The target is the Fe2+ transport system protein FeoA from Armatimonadota, possibly a single domain of it: MQEEKIIETACPATEEVCSLCCLQQGRSGRVLSVSGPNRCRLMELGFTSGAEVKVARKAAFGGPIEIELRSYRLSLRREEAEGIRVGVDTTDTPS

The starting design is a 65-residue minibinder: GRLIARERSGNYRIEVYRDKNDLEIYVYDDNGEPVDYYRLRPFDPNADFKKVAREFIKRIIRILQ

Here is the predicted structure of the unmutated complex.
Amino acid sequence: MQEEKIIETACPATEEVCSLCCLQQGRSGRVLSVSGPNRCRLMELGFTSGAEVKVARKAAFGGPIEIELRSYRLSLRREEAEGIRVGVDTTDTPS
Amino acid sequence: GRLIARERSGNYRIEVYRDKNDLEIYVYDDNGEPVDYYRLRPFDPNADFKKVAREFIKRIIRILQ
Repeated sequence: MQEEKIIETACPATEEVCSLCCLQQGRSGRVLSVSGPNRCRLMELGFTSGAEVKVARKAAFGGPIEIELRSYRLSLRREEAEGIRVGVDTTDTPS
Repeated sequence: GRLIARERSGNYRIEVYRDKNDLEIYVYDDNGEPVDYYRLRPFDPNADFKKVAREFIKRIIRILQ
């Protein structure tokens, strides 16, 4: 007996985009673009398209964000991080 | 912390100090005014911190150009 409305699963591949300053502590993302007055500085520090970044720590009350990038942890001010757009891969995260 | 690297680039002077496993990088203009600052911690605590500092100075020099 078969009901097979076929099982065509469309598992939407989605990537949520947010500013690095809004990414939760402990989360990782992939840099999509960098904008704003700090663009060149940030790109030279390694925030380039495709770079993996992780928010290691966010200080309270709008304090600095510690970012793991390449082989070190770097401290950024929130206003610097605002200009870094990151993609967060939701298809690889368990729900 | 202890000064472990120093470089001049045009109108800027870059100094790197080691504080335990952190590197603090200060950038001064030719008037001696602090114009930039970085703090980073290499993942490998056994890294050659002088070498890391010199590589980071190269990035800063590119930023200042």

The site on the target has a helical part (Arg41, Glu44, Leu45), a strand part (Glu68 and Tyr72 through Ser75) and a loop (Arg70, Ser71). The binder lays its fourth strand along the target's Arg73 and Ser75 through backbone hydrogen bonds, while its helix meets the helical part. Both chains start with an Arg41, so the two need telling apart.

All structures and binding outcomes here are computational estimates, and none has been measured. Each mutant is made from and compared with the best design so far, called the incumbent.

Q: Evaluate Leu40Ile + Phe43Asp: better binder, worse binder, or equivalent?

A: A worse binder, by prediction. The binder's strand residue Leu40 rests against target Tyr72 and Leu74, and its loop residue Phe43 covers target Glu68, Ser71, Tyr72 and Arg73. The mutant cannot be placed reliably on the target. A carboxylate near Glu68 may be repelled, but neither substitution can be blamed alone.

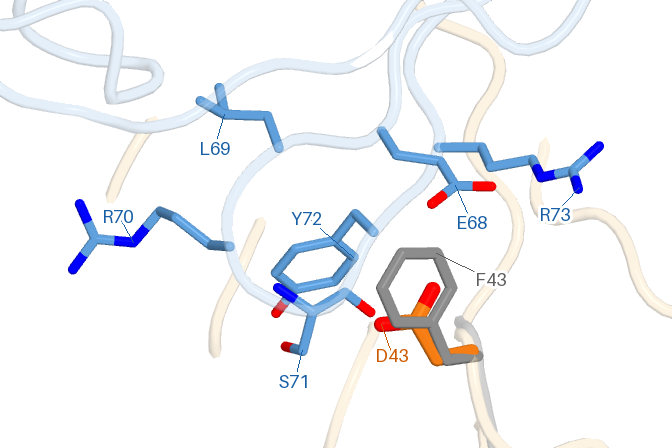
Phe43Asp near target Glu68, Ser71, Tyr72 and Arg73, with the old side chain gray, the new one orange and target residues blue. The close-ups each come from a single predicted structure, whose polar contacts are dashed; some don't hold up in repeat predictions, and the text doesn't count them.

Q: Does Phe43Tyr strengthen or weaken the complex with the target?

A: It is predicted to weaken it. Only a hydroxyl is added to the loop's ring, yet no dependable binding arrangement emerges. The patch around target Tyr72 may not accommodate the extra length or polarity.

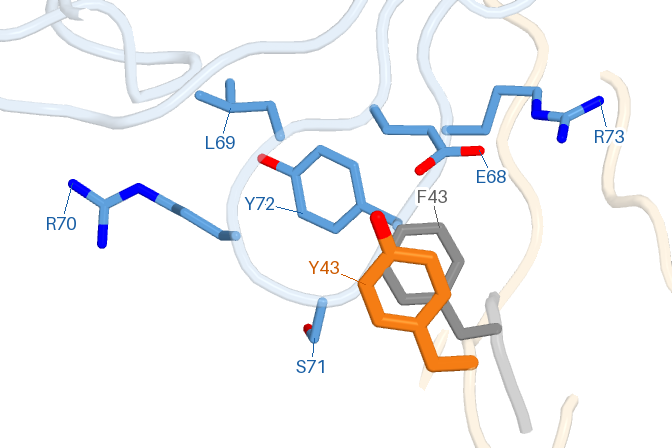
Phe43Tyr beside the target stretch from Glu68 to Arg73.

Q: With Phe56Met, is binding to the target tightened or loosened?

A: Loosened, by the look of the model. Phe56 reaches from the binder's helix to target Leu45, and with methionine the binder's placement becomes uncertain. Both side chains are hydrophobic, so the ring's shape and rigidity probably matter.

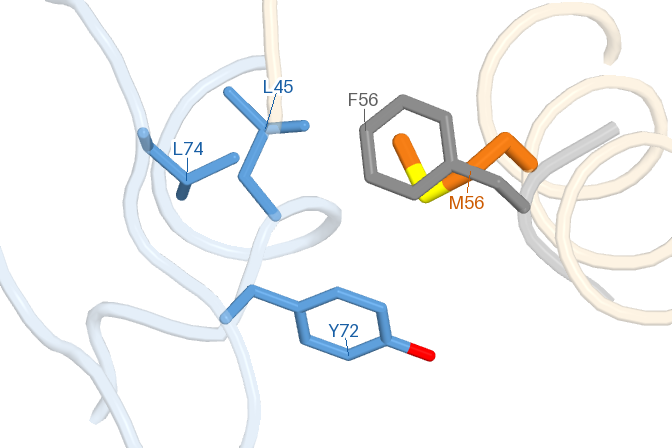
Phe56Met with target Leu45, Tyr72 and Leu74.

Q: In what direction, if any, would Arg62Lys move binding to the target?

A: Predicted binding stays roughly put. Lysine at this helix position still lies against target Glu44 but loses arginine's salt bridge to it, suggesting that the bridge adds little. The starting design remains the incumbent.

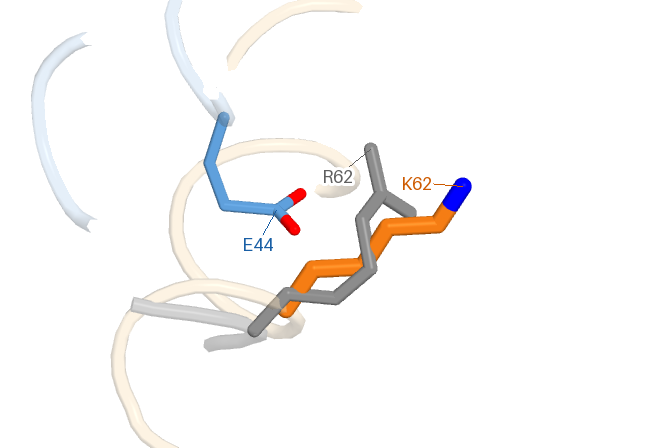
Arg62Lys opposite target Glu44.

Q: Could you tell me whether Phe43Leu weakens or strengthens the binder's grip?

A: It strengthens the computed grip, and this mutant becomes the incumbent. Leucine keeps the contacts with target Glu68, Ser71 and Tyr72, including the backbone hydrogen bond to Ser71, though here it does not reach Arg73. A smaller, wholly nonpolar side chain seems to fit this patch more comfortably.

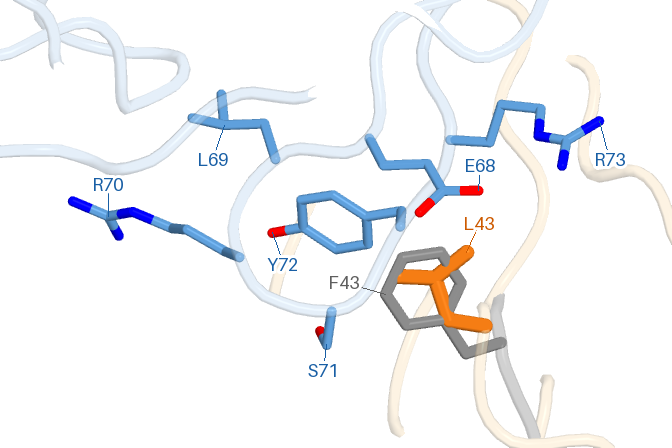
Phe43Leu alongside target Glu68, Ser71, Tyr72 and Arg73.

Q: Is Leu43Thr a better binder, a worse one, or equivalent?

A: Worse, as modelled. Leucine's fit against the target loop and Tyr72 gives way to a poorly defined complex. Threonine is short, polar and branched close to the backbone, so it probably cannot cover the same surface.

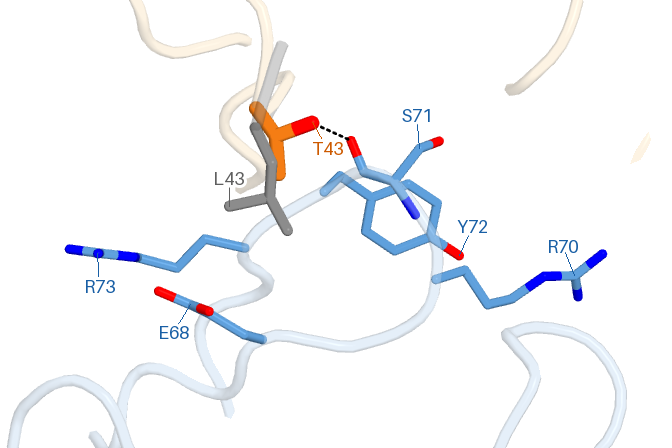
Leu43Thr near target Glu68 and Arg70 through Arg73.

Q: Does Arg39Asn + Val52Leu strengthen or weaken the complex?

A: It weakens the predicted complex. The binder's strand residue Arg39 pairs with target Ser75 through its backbone, while helix residue Val52 has no consistent target contact. The mutant finds no convincing position. Asparagine may destabilize the strand or leucine may crowd the helix, but the effects cannot be separated.

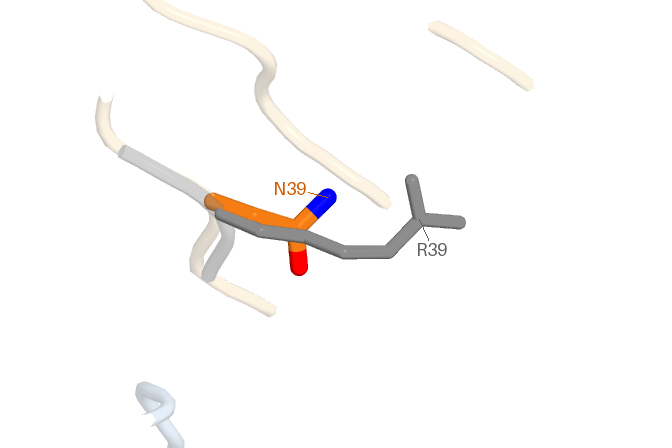
Arg39Asn, with no target residue near enough to be drawn.

Q: With Asp36Glu + Arg39Val, is binding tightened or loosened?

A: Loosened, according to the prediction. On the binder's strand, Asp36 forms a salt bridge with target Arg41, and Arg39 pairs with target Ser75. Glutamate keeps the charge and valine generally suits strands, yet the mutant has no trustworthy placement. The contacts do not explain why.

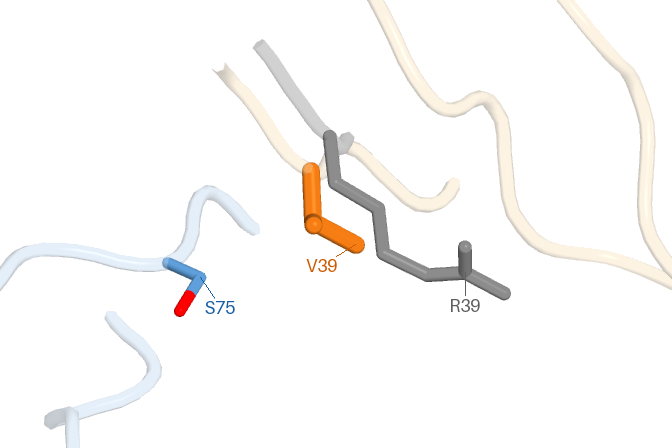
Arg39Val next to target Ser75.

Q: Which way, if any, would Arg39Gly + Arg41Asp move binding?

A: Downward, by computation. These binder residues make backbone hydrogen bonds to target Ser75 and Arg73, respectively, and the mutant's docking is unresolved. Aspartate would remove a positive charge close to Arg73, but both newcomers are poor strand formers, which may outweigh that relief.

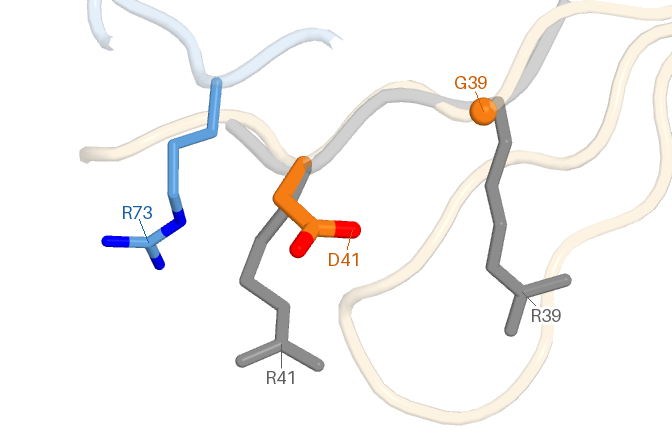
Arg39Gly + Arg41Asp with target Arg73.

Q: Evaluate Val52Ile: better, worse, or equivalent?

A: Worse, in the prediction. Neither side chain at this helix position touches the target consistently, so the contacts offer no explanation. The incumbent still carries only Phe43Leu.

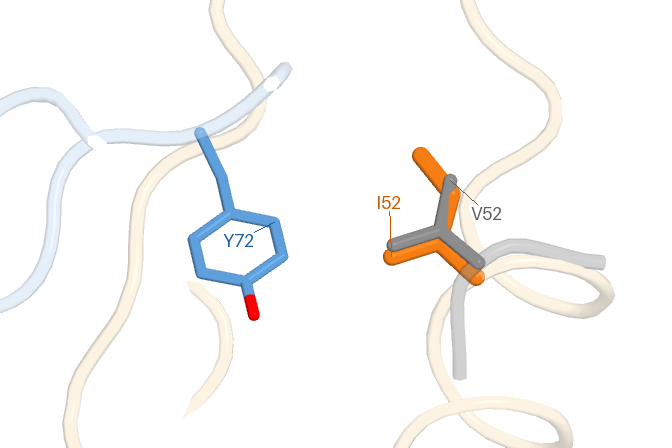
Val52Ile near target Tyr72.

Q: Does Arg39Leu + Arg41Thr strengthen or weaken the complex?

A: It is expected to strengthen it, and both substitutions join the incumbent. The strand's backbone hydrogen bonds survive, while Leu39 now leans on target Ser75 and Thr41 on target Arg73. Threonine also suits strands and removes the like charge beside Arg73. Added packing and reduced repulsion may both help, though neither substitution is tested alone.

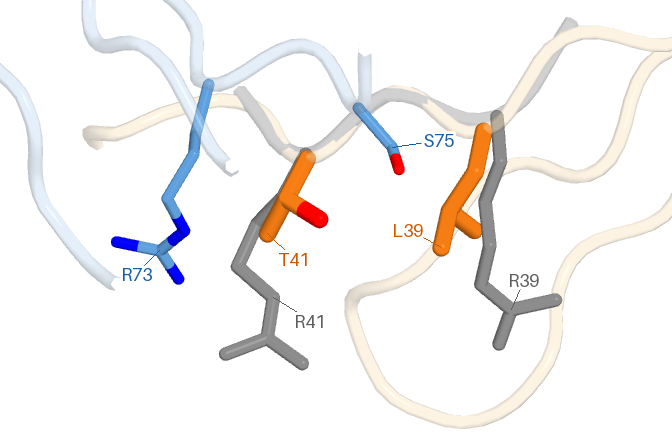
Arg39Leu + Arg41Thr across from target Arg73 and Ser75.

Q: With Leu40Tyr + Phe56Trp, is binding tightened or loosened?

A: Greatly loosened, the model suggests. In the incumbent, Leu40 meets target Tyr72 and Leu74, and Phe56 meets target Leu45 and Tyr72. Enlarging both leaves no credible bound arrangement, plausibly because the hydrophobic center of the interface is overfilled.

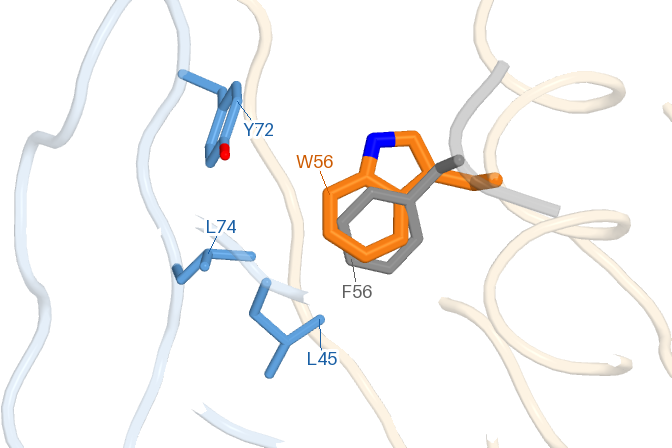
Phe56Trp facing target Leu45, Tyr72 and Leu74.

Q: In what direction, if any, would Leu39Gly + Leu43Arg move binding?

A: Sharply downward, as predicted. The binder gives up one leucine against target Ser75 and another against target Glu68, Ser71 and Tyr72, and its position is no longer clear. Glycine may slacken the strand, and arginine may suit the loop patch poorly despite the nearby glutamate.

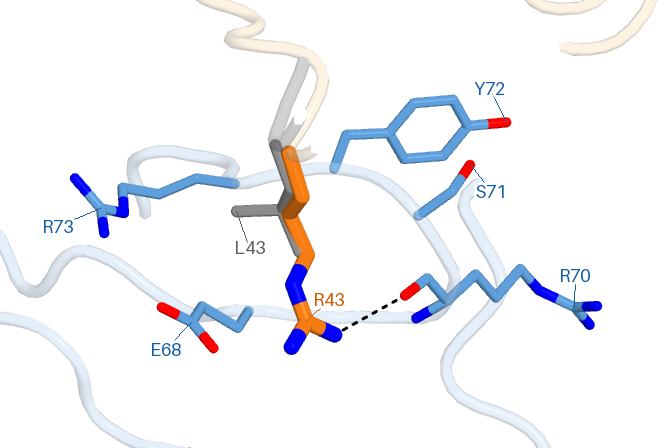
Leu43Arg beside target Glu68 and Arg70 through Arg73.

Q: Would you say Leu40Val weakens or strengthens the grip on the target?

A: It strengthens the modelled grip and is carried forward. Valine touches the same target residues, Tyr72 and Leu74, and the gain comes even though binder Tyr38 loses a hydrogen bond to target Arg41. A compact side chain that favors strands may let the two proteins settle together more neatly.

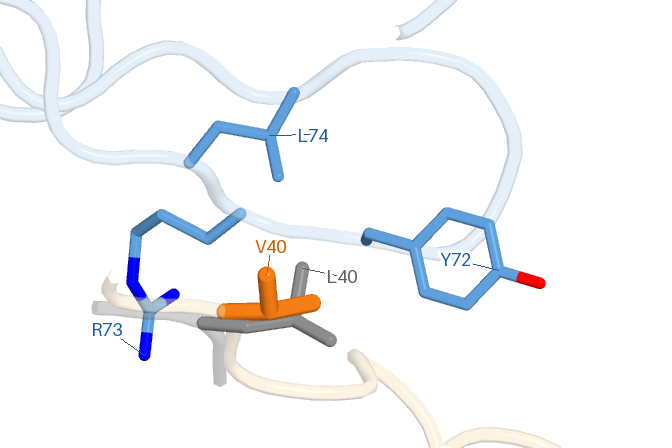
Leu40Val with target Tyr72, Arg73 and Leu74.

Q: Is Leu39Ile + Pro42Phe a better binder, a worse one, or equivalent?

A: Far worse, by prediction. Binder Leu39 lies along target Ser75, while Pro42, at the strand's end, only grazes target Ser71 and Tyr72. The mutant cannot be positioned with any certainty. Proline may shape the loop that carries Leu43, although isoleucine could share the blame.

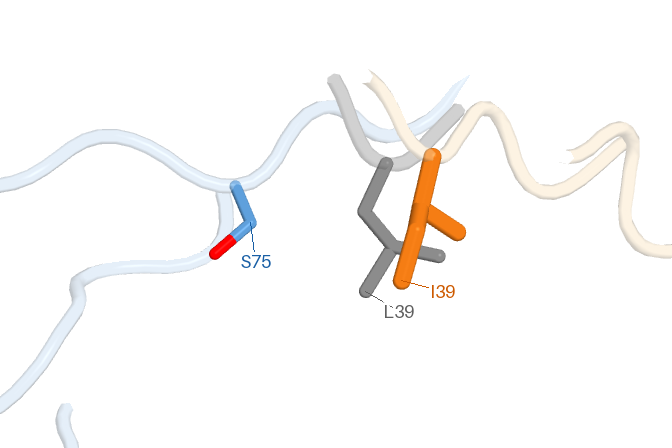
Leu39Ile beside target Ser75.

Q: Does Tyr38Glu + Glu55Ser strengthen or weaken the complex?

A: It weakens the computed complex severely. Binder Tyr38 rests on target Arg41 and Leu45. Glutamate trades that packing for a salt bridge to Arg41, and neighboring Leu39 loses its backbone hydrogen bond to target Ser75. Helix position 55 has no lasting target contact either way. The ring's packing seems worth more than the bridge, though serine may contribute to the loss.

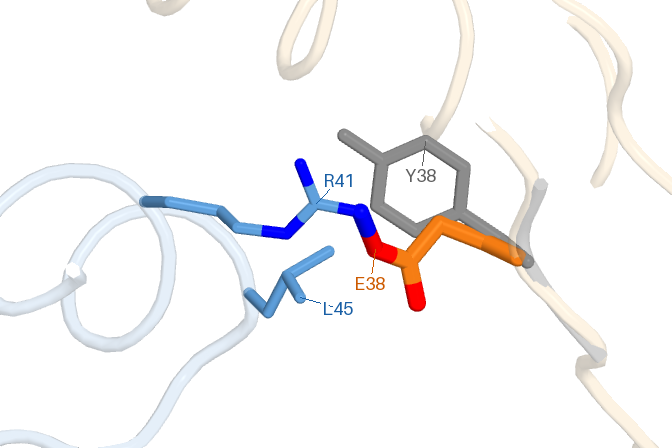
Tyr38Glu near target Arg41 and Leu45.

Q: With Glu55Val + Arg59Lys, is binding tightened or loosened?

A: Tightened, by the look of the prediction, and the incumbent takes both. On the binder's helix, Arg59 sits close to the similarly charged target Arg70, whereas Lys59 lies against target Glu44 and hydrogen bonds to its backbone. That exchange is a plausible cause. Val55 makes no regular target contact, but an indirect contribution cannot be excluded.

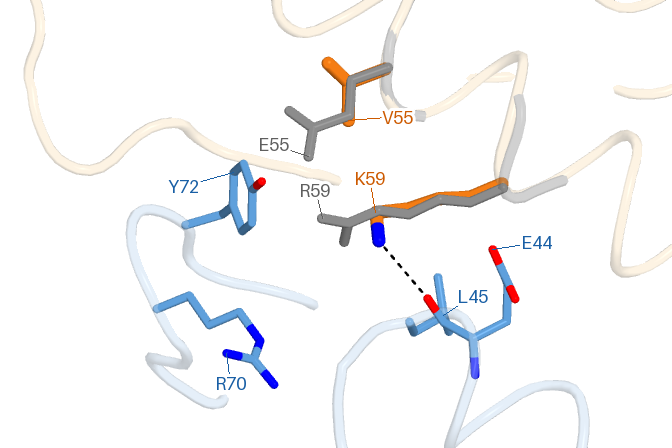
Glu55Val + Arg59Lys with target Glu44, Leu45, Arg70 and Tyr72.

Q: Which way, if any, would Val40Leu move binding?

A: Downward, as computed, so valine stays. Either strand residue contacts target Tyr72 and Leu74. The result agrees with the earlier swap in the opposite direction and suggests that size or strand preference makes the difference.

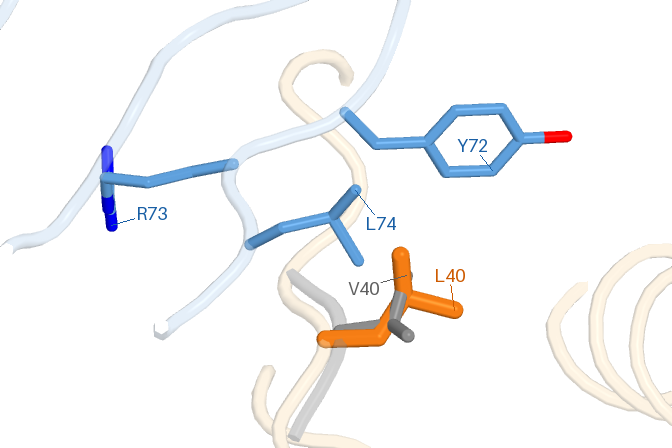
Val40Leu facing target Tyr72, Arg73 and Leu74.

Q: Could you advise whether Tyr38Phe weakens or strengthens the binder's grip?

A: It strengthens the predicted grip and is kept. In the incumbent, Tyr38 again hydrogen bonds to target Arg41. Phenylalanine gives up that bond but holds its ring against target Arg41 and Leu45. The packing appears to be what counts, and the hydroxyl may not repay the cost of leaving water.

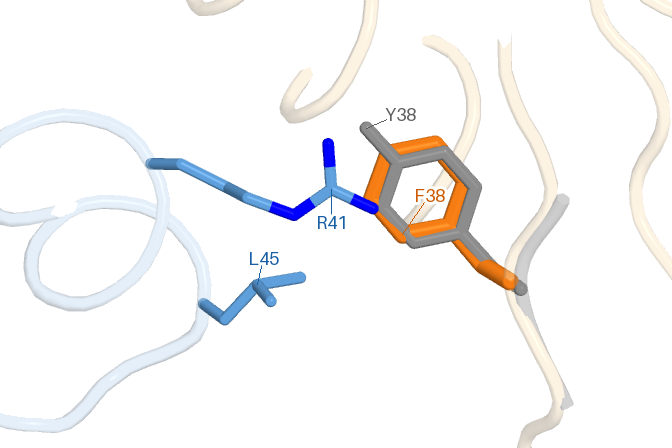
Tyr38Phe next to target Arg41 and Leu45.

The best design overall carries Tyr38Phe + Arg39Leu + Leu40Val + Arg41Thr + Phe43Leu + Glu55Val + Arg59Lys. Its interface is modelled with confidence, and it is predicted to bind far better than the start: GRLIARERSGNYRIEVYRDKNDLEIYVYDDNGEPVDYFLVTPLDPNADFKKVARVFIKKIIRILQ

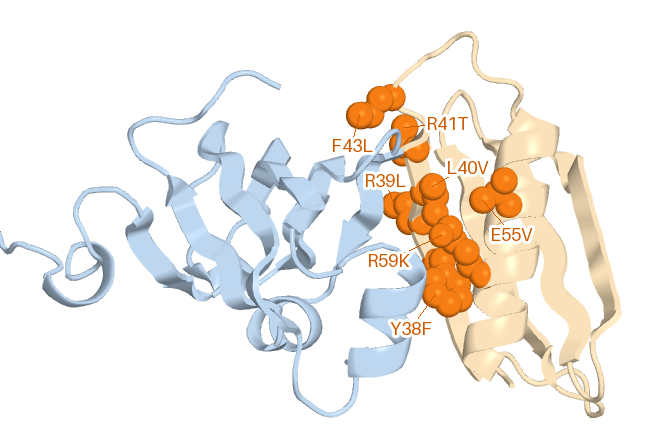
The whole final complex, with the target pale blue, the binder pale orange and side chains that differ from the start as orange spheres.

Against this target, the predictions favor a binder whose backbone at positions 39, 41 and 43 pairs with target Ser75, Arg73 and Ser71. Leu39 and Thr41 together do better than two arginines, and loop position 43 prefers leucine to a ring or to threonine. The hydrophobic center works best with a compact Val40 against target Tyr72 and Leu74, Phe38 against target Arg41 and Leu45, and Phe56 spanning Leu45, Tyr72 and Leu74. Binder Ile63 adds packing on the target's helix, and Val52 touches target Tyr72 in the final model.

Around that center, the favored design sets Asp36 against target Arg41, and Lys59 and Arg62 against target Glu44, with lysine about as good at 62. The predictions disfavor a hydroxyl on the ring at 38 or 43, methionine at 56 and a larger side chain at 52. Less certainly, because these substitutions come in pairs, they also argue against glycine in the pairing strand, charges at 38 or 43, bulkier rings at 40 and 56, and replacing Pro42.